Mutating a nanobody against toxin ChpB

The target was toxin ChpB from Betaproteobacteria: MVGRHTSFDRGDIVRVSLNPVQGKELQGDMRPALVLSTRPFNQLGTALIAPITQGGSLARFAGFAVSLMGSGTETQGVVLVNAVRTLDLAARHAKKIEVAPDFVVEEALAKLRTIVD

The starting binder, a nanobody numbered sequentially along its chain, was: EVQLVESGGGLVQPGGSLRLSCAASGGTSDSLIWGWFRQAPGKEREFVAAIIIAVGNTAYADSVKGRFTISADNSKNTAYLQMNSLKPEDTAVYYCAKLSISGKIDWGQGTLVTVSS

All structures and mutation effects described here were computed, and none was measured.

1. The first trial introduced D30->Q/N57->M into the binder. D30, in CDR1, grazed target R113, and N57, in CDR2, hydrogen-bonded to the backbone of target V84. The variant's predicted hold on the target was much weaker, and the starting design remained the running best. No reliable pose emerged. Methionine cannot reproduce the hydrogen bonding of an amide, and glutamine removed a negative charge near an arginine, so either mutation could have been responsible.

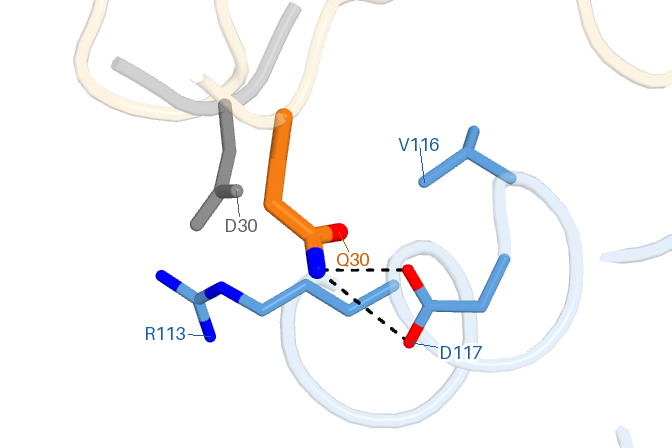
D30->Q with target R113, V116 and D117, showing the old side chain in gray, the new one in orange and target residues in blue. In every panel, a dashed line is a polar contact in that particular model; a bond that most other predictions lack is treated as absent in the text.

2. In A54->W/N57->Y, both mutations fell in CDR2, where A54 lay against target I115 and N57 bonded to target V84. Predicted binding trailed far behind that of the running best, with no dependable placement of the binder. Large aromatic rings may have crowded sites that smaller side chains had occupied.

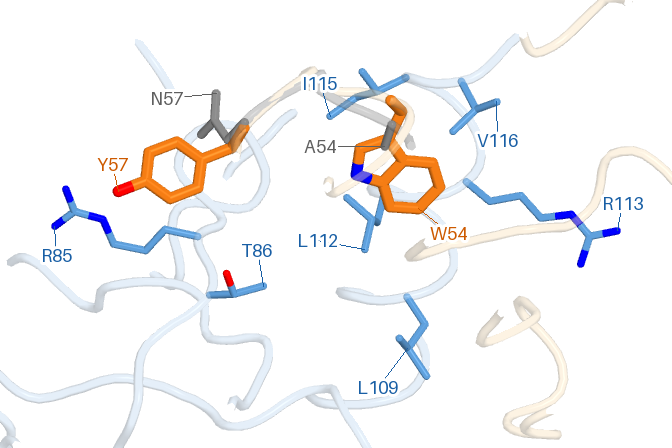
A54->W/N57->Y overlaid on the earlier pose, with target R85, T86, I115 and V116.

3. A59->K/L99->G altered a CDR2 residue that brushed target T86 and a CDR3 residue that rested on target S37 and F41. When the pair was modeled, the complex was greatly destabilized and its geometry became uncertain. Glycine probably left F41 partly uncovered and loosened the loop, while lysine may have been too long for its site.

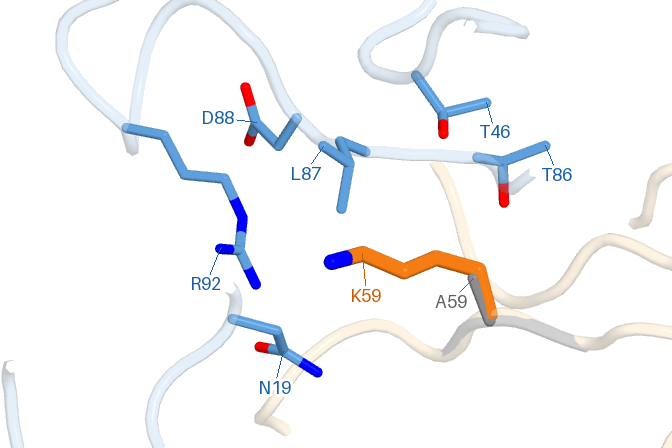
A59->K overlaid on the earlier pose, with target T46, T86 and D88.

4. L99->F/I105->D changed neighbors in CDR3, L99 against target S37 and F41, and I105 against target P40 and F41. The variant's hold was predicted to be far weaker, and no trustworthy pose was found. Burying aspartate on a nonpolar helix surface would be costly, which could explain the result without any fault in the phenylalanine.

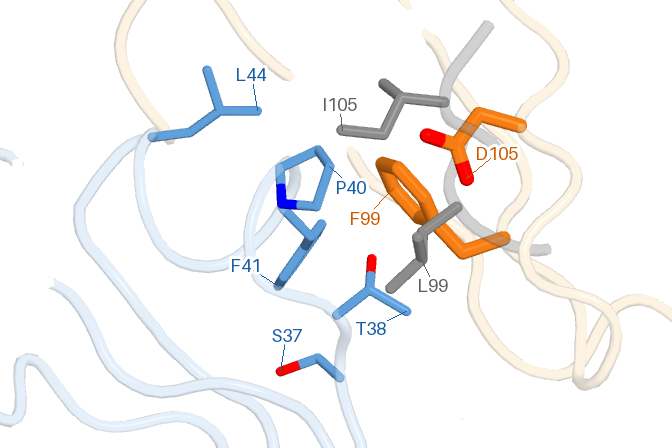
L99->F/I105->D with target S37, T38, P40 and F41.

5. The next trial made I52->N/I53->L in CDR2. I52 nestled among target L48, V84, R85 and T86, whereas I53 only skimmed target V116. Computed binding fell well below that of the running best, and the binder had no settled position. A polar amide in place of the well-packed I52 seemed the likelier cause, although the leucine was not tested alone.

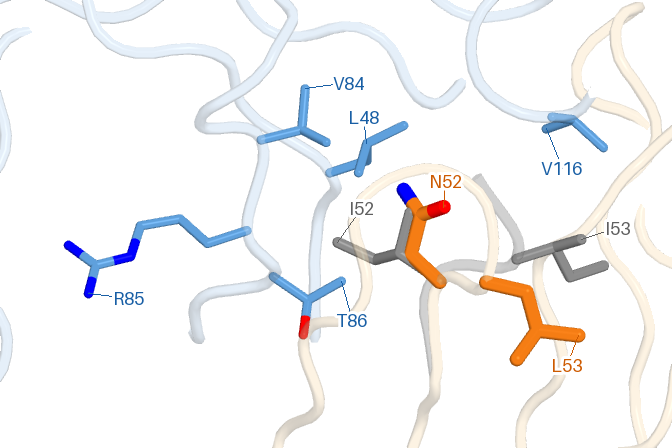
I52->N/I53->L overlaid on the earlier pose, with target L48, V84, T86 and V116.

6. D30->Y/N57->T replaced the aspartate near target R113 and the asparagine bonded to target V84. Modeling this pair strongly destabilized the complex and gave no credible pose. Threonine can form hydrogen bonds, but it may have been too short to reach the V84 backbone. Tyrosine also removed the charge at position 30.

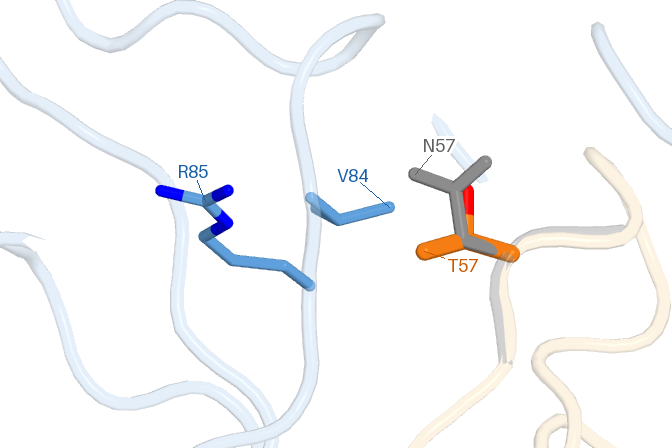
N57->T overlaid on the earlier pose, with target V84 and R85.

7. I33->R/G103->R placed arginines in CDR1 and CDR3. I33 had leaned on target F41 and L48, and the backbone of G103 had hydrogen-bonded to target T38. The expected hold was much weaker, with the binder's orientation unresolved. Arginine was probably a poor partner for the hydrophobic F41 and L48, and it may also have lacked room at the glycine site.

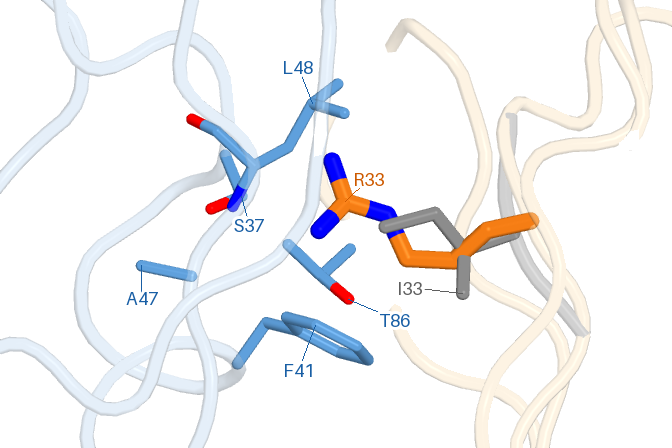
I33->R overlaid on the earlier pose, with target S37, F41 and L48.

8. D30->L/L32->Y modified CDR1, where D30 lay at the edge of target R113 and L32 touched target L112. Predicted binding lagged far behind that of the running best, and no firm pose resulted. Tyrosine may have been too bulky against the target helix, while leucine at 30 offered nothing to attract the arginine's charge.

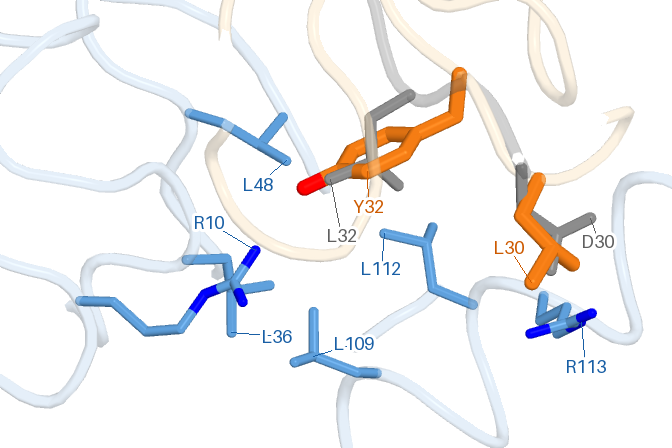
D30->L/L32->Y overlaid on the earlier pose, with target L48, L112 and R113.

9. I52->K/G103->S changed the isoleucine seated on target L48 and V84 through T86, and the glycine bonded to target T38. In the model, the complex was severely destabilized and could not be placed reliably. Like asparagine before it, lysine put a polar group where hydrophobic packing seemed to be needed. Serine might also have disturbed the CDR3 backbone.

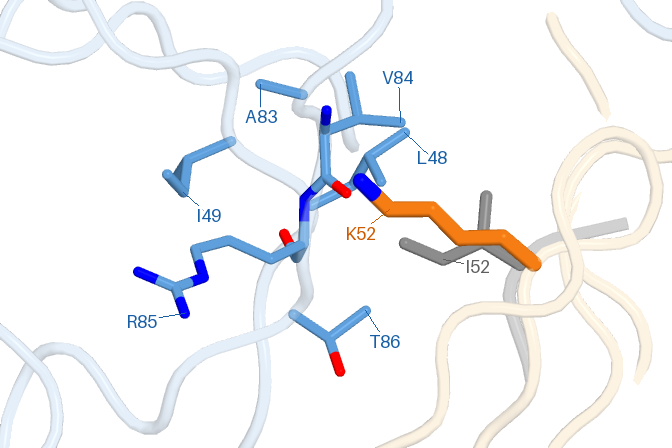
I52->K overlaid on the earlier pose, with target L48, V84, R85 and T86.

10. S29->F/L99->Y paired a CDR1 serine that had no consistent target contact with the leucine on target S37 and F41. The variant's predicted hold was much stronger, and it became the running best. Y99 kept the leucine's packing and added hydrogen bonds to target T38, including its backbone. Binder I101 gained contact with target L112, while binder V55 lost its packing on target V84 and binder G103 lost its bond to T38. Tyrosine, with a ring for F41 and a hydroxyl for T38, offered the clearest explanation. F29 made no persistent contact, but an indirect contribution could not be excluded.

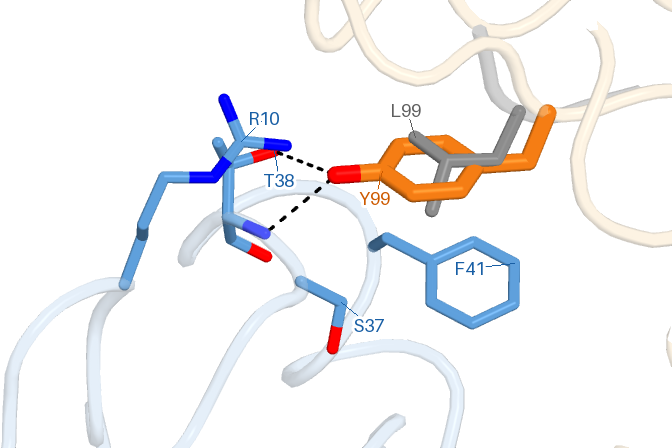
L99->Y with target R10, S37, T38 and F41.

11. With F29 and Y99 carried forward, I52->Y/I105->R replaced the isoleucines on the target's V84 to T86 segment and on its P40 and F41. Computed binding fell far short of the running best, leaving no convincing pose. Tyrosine may have overfilled the first site. At the second, arginine, like aspartate earlier, brought a charge to a nonpolar surface.

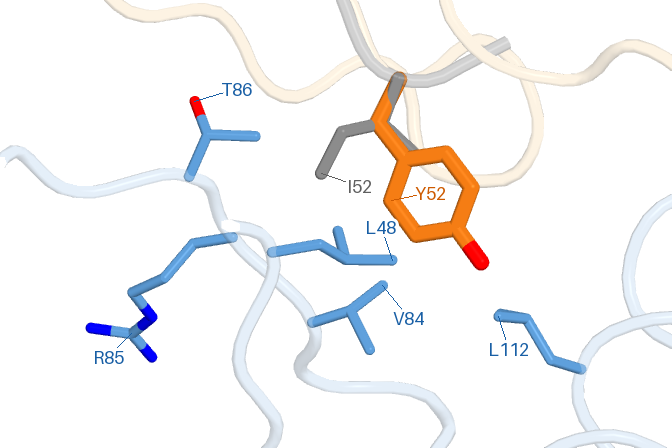
I52->Y overlaid on the earlier pose, with target L48, V84, R85 and T86.

12. F29->Y/Y99->R altered F29, which had no steady partner, and Y99, which engaged target S37, T38 and F41. When these mutations were modeled, the complex was heavily destabilized and lacked a dependable pose. Arginine can donate hydrogen bonds, but it probably could not match the ring's fit, and target R10 nearby may have repelled it. The effect of Y29 could not be separated.

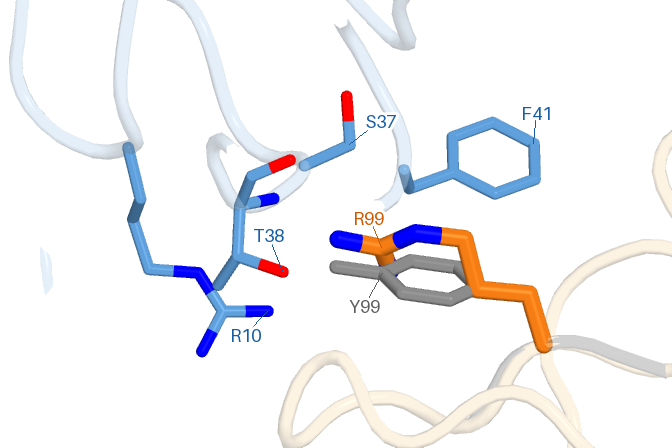
Y99->R overlaid on the earlier pose, with target R10, S37, T38 and F41.

13. The trial A59->S/I101->V began from A59, now resting on target T86, and from I101 in CDR3, which touched target L109, L112 and R113 and bonded through its backbone to target R10. The predicted hold was stronger, and this variant became the running best. S59 retained the packing on T86 and added a hydrogen bond to it. V101 kept the R10 bond and the L109 and R113 contacts, exchanging L112 for target V116. Either the added hydroxyl or the valine's fit along the helix could have supplied the gain.

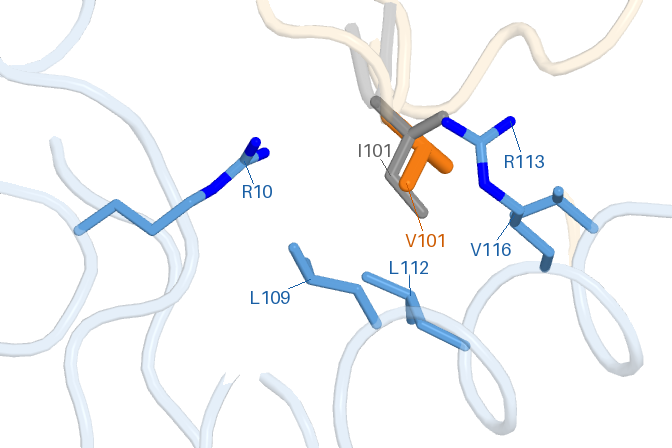
I101->V with target R10, L109, L112, R113 and V116.

14. With S59 and V101 also retained, D30->W/I105->L replaced an aspartate that now formed a salt bridge with target R113 and the isoleucine on target P40 and F41. Predicted binding was far poorer than that of the running best. The binder shifted to a different pose, in which neither new residue held a consistent contact. Losing the salt bridge was a plausible cause, though leucine's different branching may also have mattered.

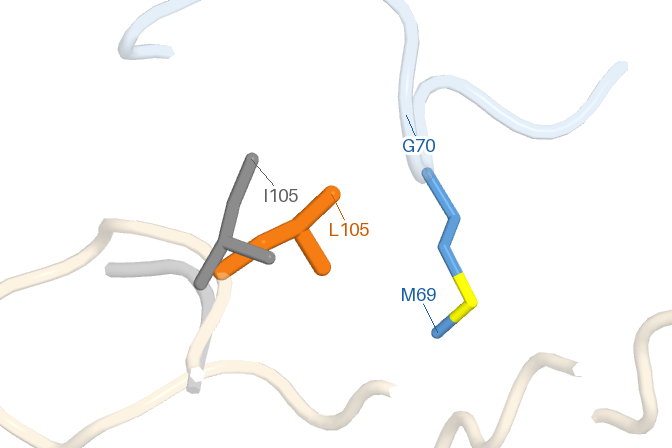
I105->L with the old binder overlaid on the new pose, and target M69 and G70.

15. L32->T/Y99->R changed the leucine that by now spanned target L48 and L112, and the tyrosine bonded to target T38. The modeled complex was greatly destabilized, with no reliable arrangement of the partners. Threonine was probably too small and polar to bridge those leucines, and arginine at 99 had already accompanied a large loss.

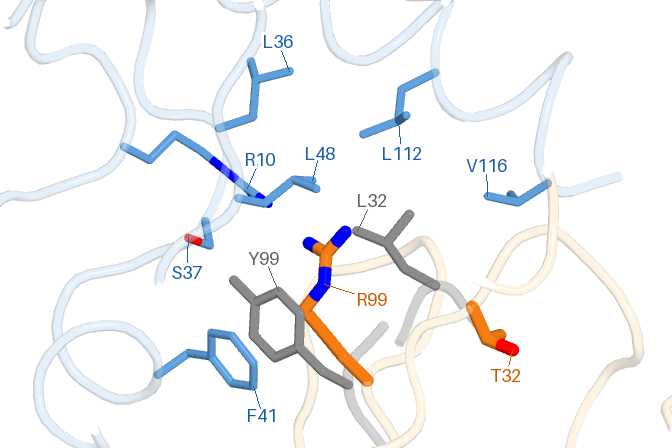
L32->T/Y99->R overlaid on the earlier pose, with target R10, F41, L48 and L112.

16. Y99->I/G103->Q acted on CDR3, where Y99 contacted target S37, T38 and F41, and G103 now only brushed target R10 and T38. The variant's computed hold was far weaker, and its pose was uncertain. Isoleucine had no hydroxyl to offer T38. Glutamine, like arginine and serine, may have hindered a loop shape that glycine allowed.

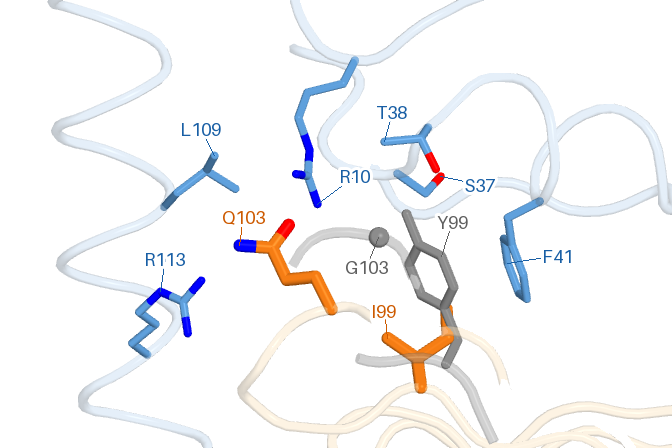
Y99->I/G103->Q overlaid on the earlier pose, with target R10, S37, T38 and F41.

17. S59->G/Y99->L replaced the serine bonded to target T86 and returned the tyrosine bonded to target T38 to leucine. Predicted binding trailed the running best by a wide margin, without a trustworthy pose. Both positions lost their hydrogen-bonding hydroxyls. Because the starting design had docked with L99, added flexibility from glycine may also have contributed.

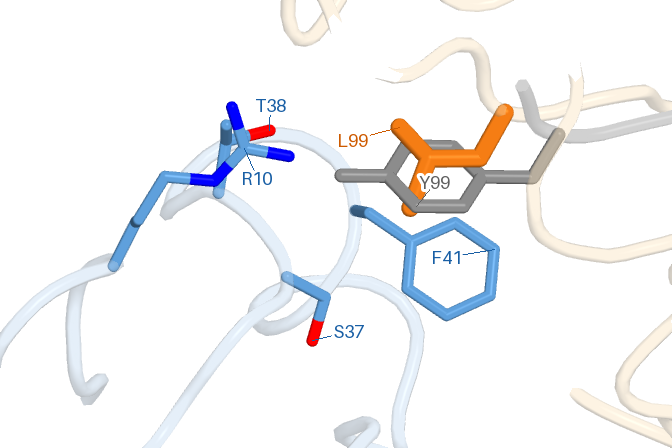
Y99->L with target R10, S37, T38 and F41.

18. D30->W/A54->G replaced the salt-bridge partner of target R113 and the alanine lying on target I115 and V116. When the pair was modeled, the complex was sharply destabilized and no clear pose remained. Tryptophan could not supply the charge pair, and glycine lacked the methyl group that had met the helix, so both changes may have been costly.

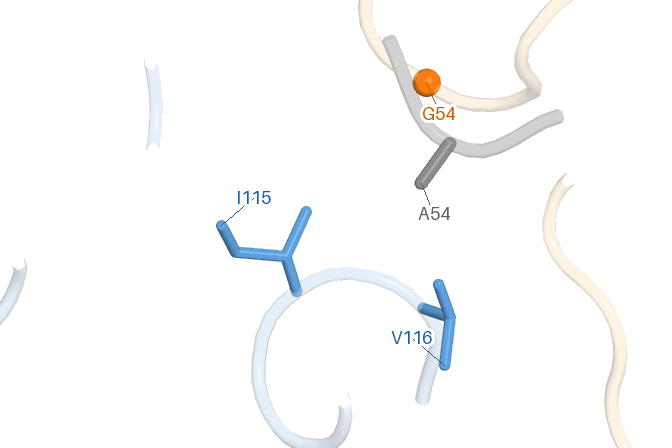
A54->G overlaid on the earlier pose, with target I115 and V116.

The best design overall came from trial 13 and carried S29->F/A59->S/L99->Y/I101->V. It was predicted to bind far better than the starting design, with a confidently modeled interface in which binder F29 also touched target D117.

Its sequence was: EVQLVESGGGLVQPGGSLRLSCAASGGTFDSLIWGWFRQAPGKEREFVAAIIIAVGNTSYADSVKGRFTISADNSKNTAYLQMNSLKPEDTAVYYCAKYSVSGKIDWGQGTLVTVSS

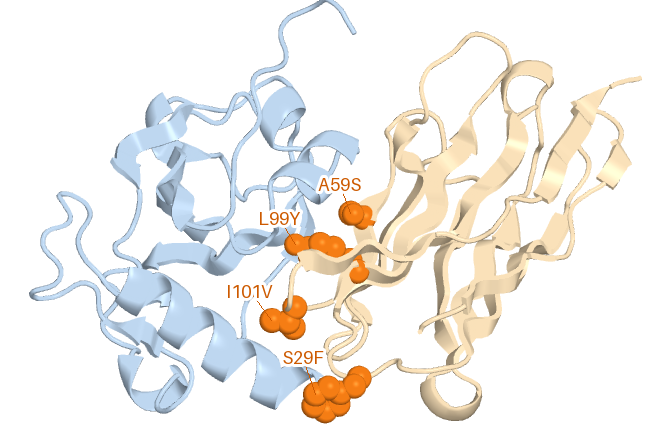
The whole final complex, with the target in pale blue, the binder in pale orange and side chains differing from the start as orange spheres.

The predictions favored a binder that covered the target's hydrophobic surfaces with closely fitting side chains. Binder I33 and I105 flanked target F41, binder L32 and I52 met target L48, and binder A54 and V101 lay along the helix running through target L109 to V116. The framework contributed as well, with binder F37 and W107 on target L44 and binder F47 on target G45 and T46. Around this core, the favored polar groups each had a partner on the target: the Y99 hydroxyl for T38, a small S59 hydroxyl for T86, the N57 amide for the V84 backbone, the D30 carboxylate for R113 and the V101 backbone for R10.

The predictions disfavored variants with charges at binder positions 33, 52, 99 or 105, large rings at 32, 52 or 54, glycine at 54, 59 or 99, or any tested replacement of D30, N57 or G103. Every trial changed two residues, so these individual preferences remained inferences. Together they pointed toward preserving the hydrophobic fit and adding hydroxyl groups where a target threonine was within reach.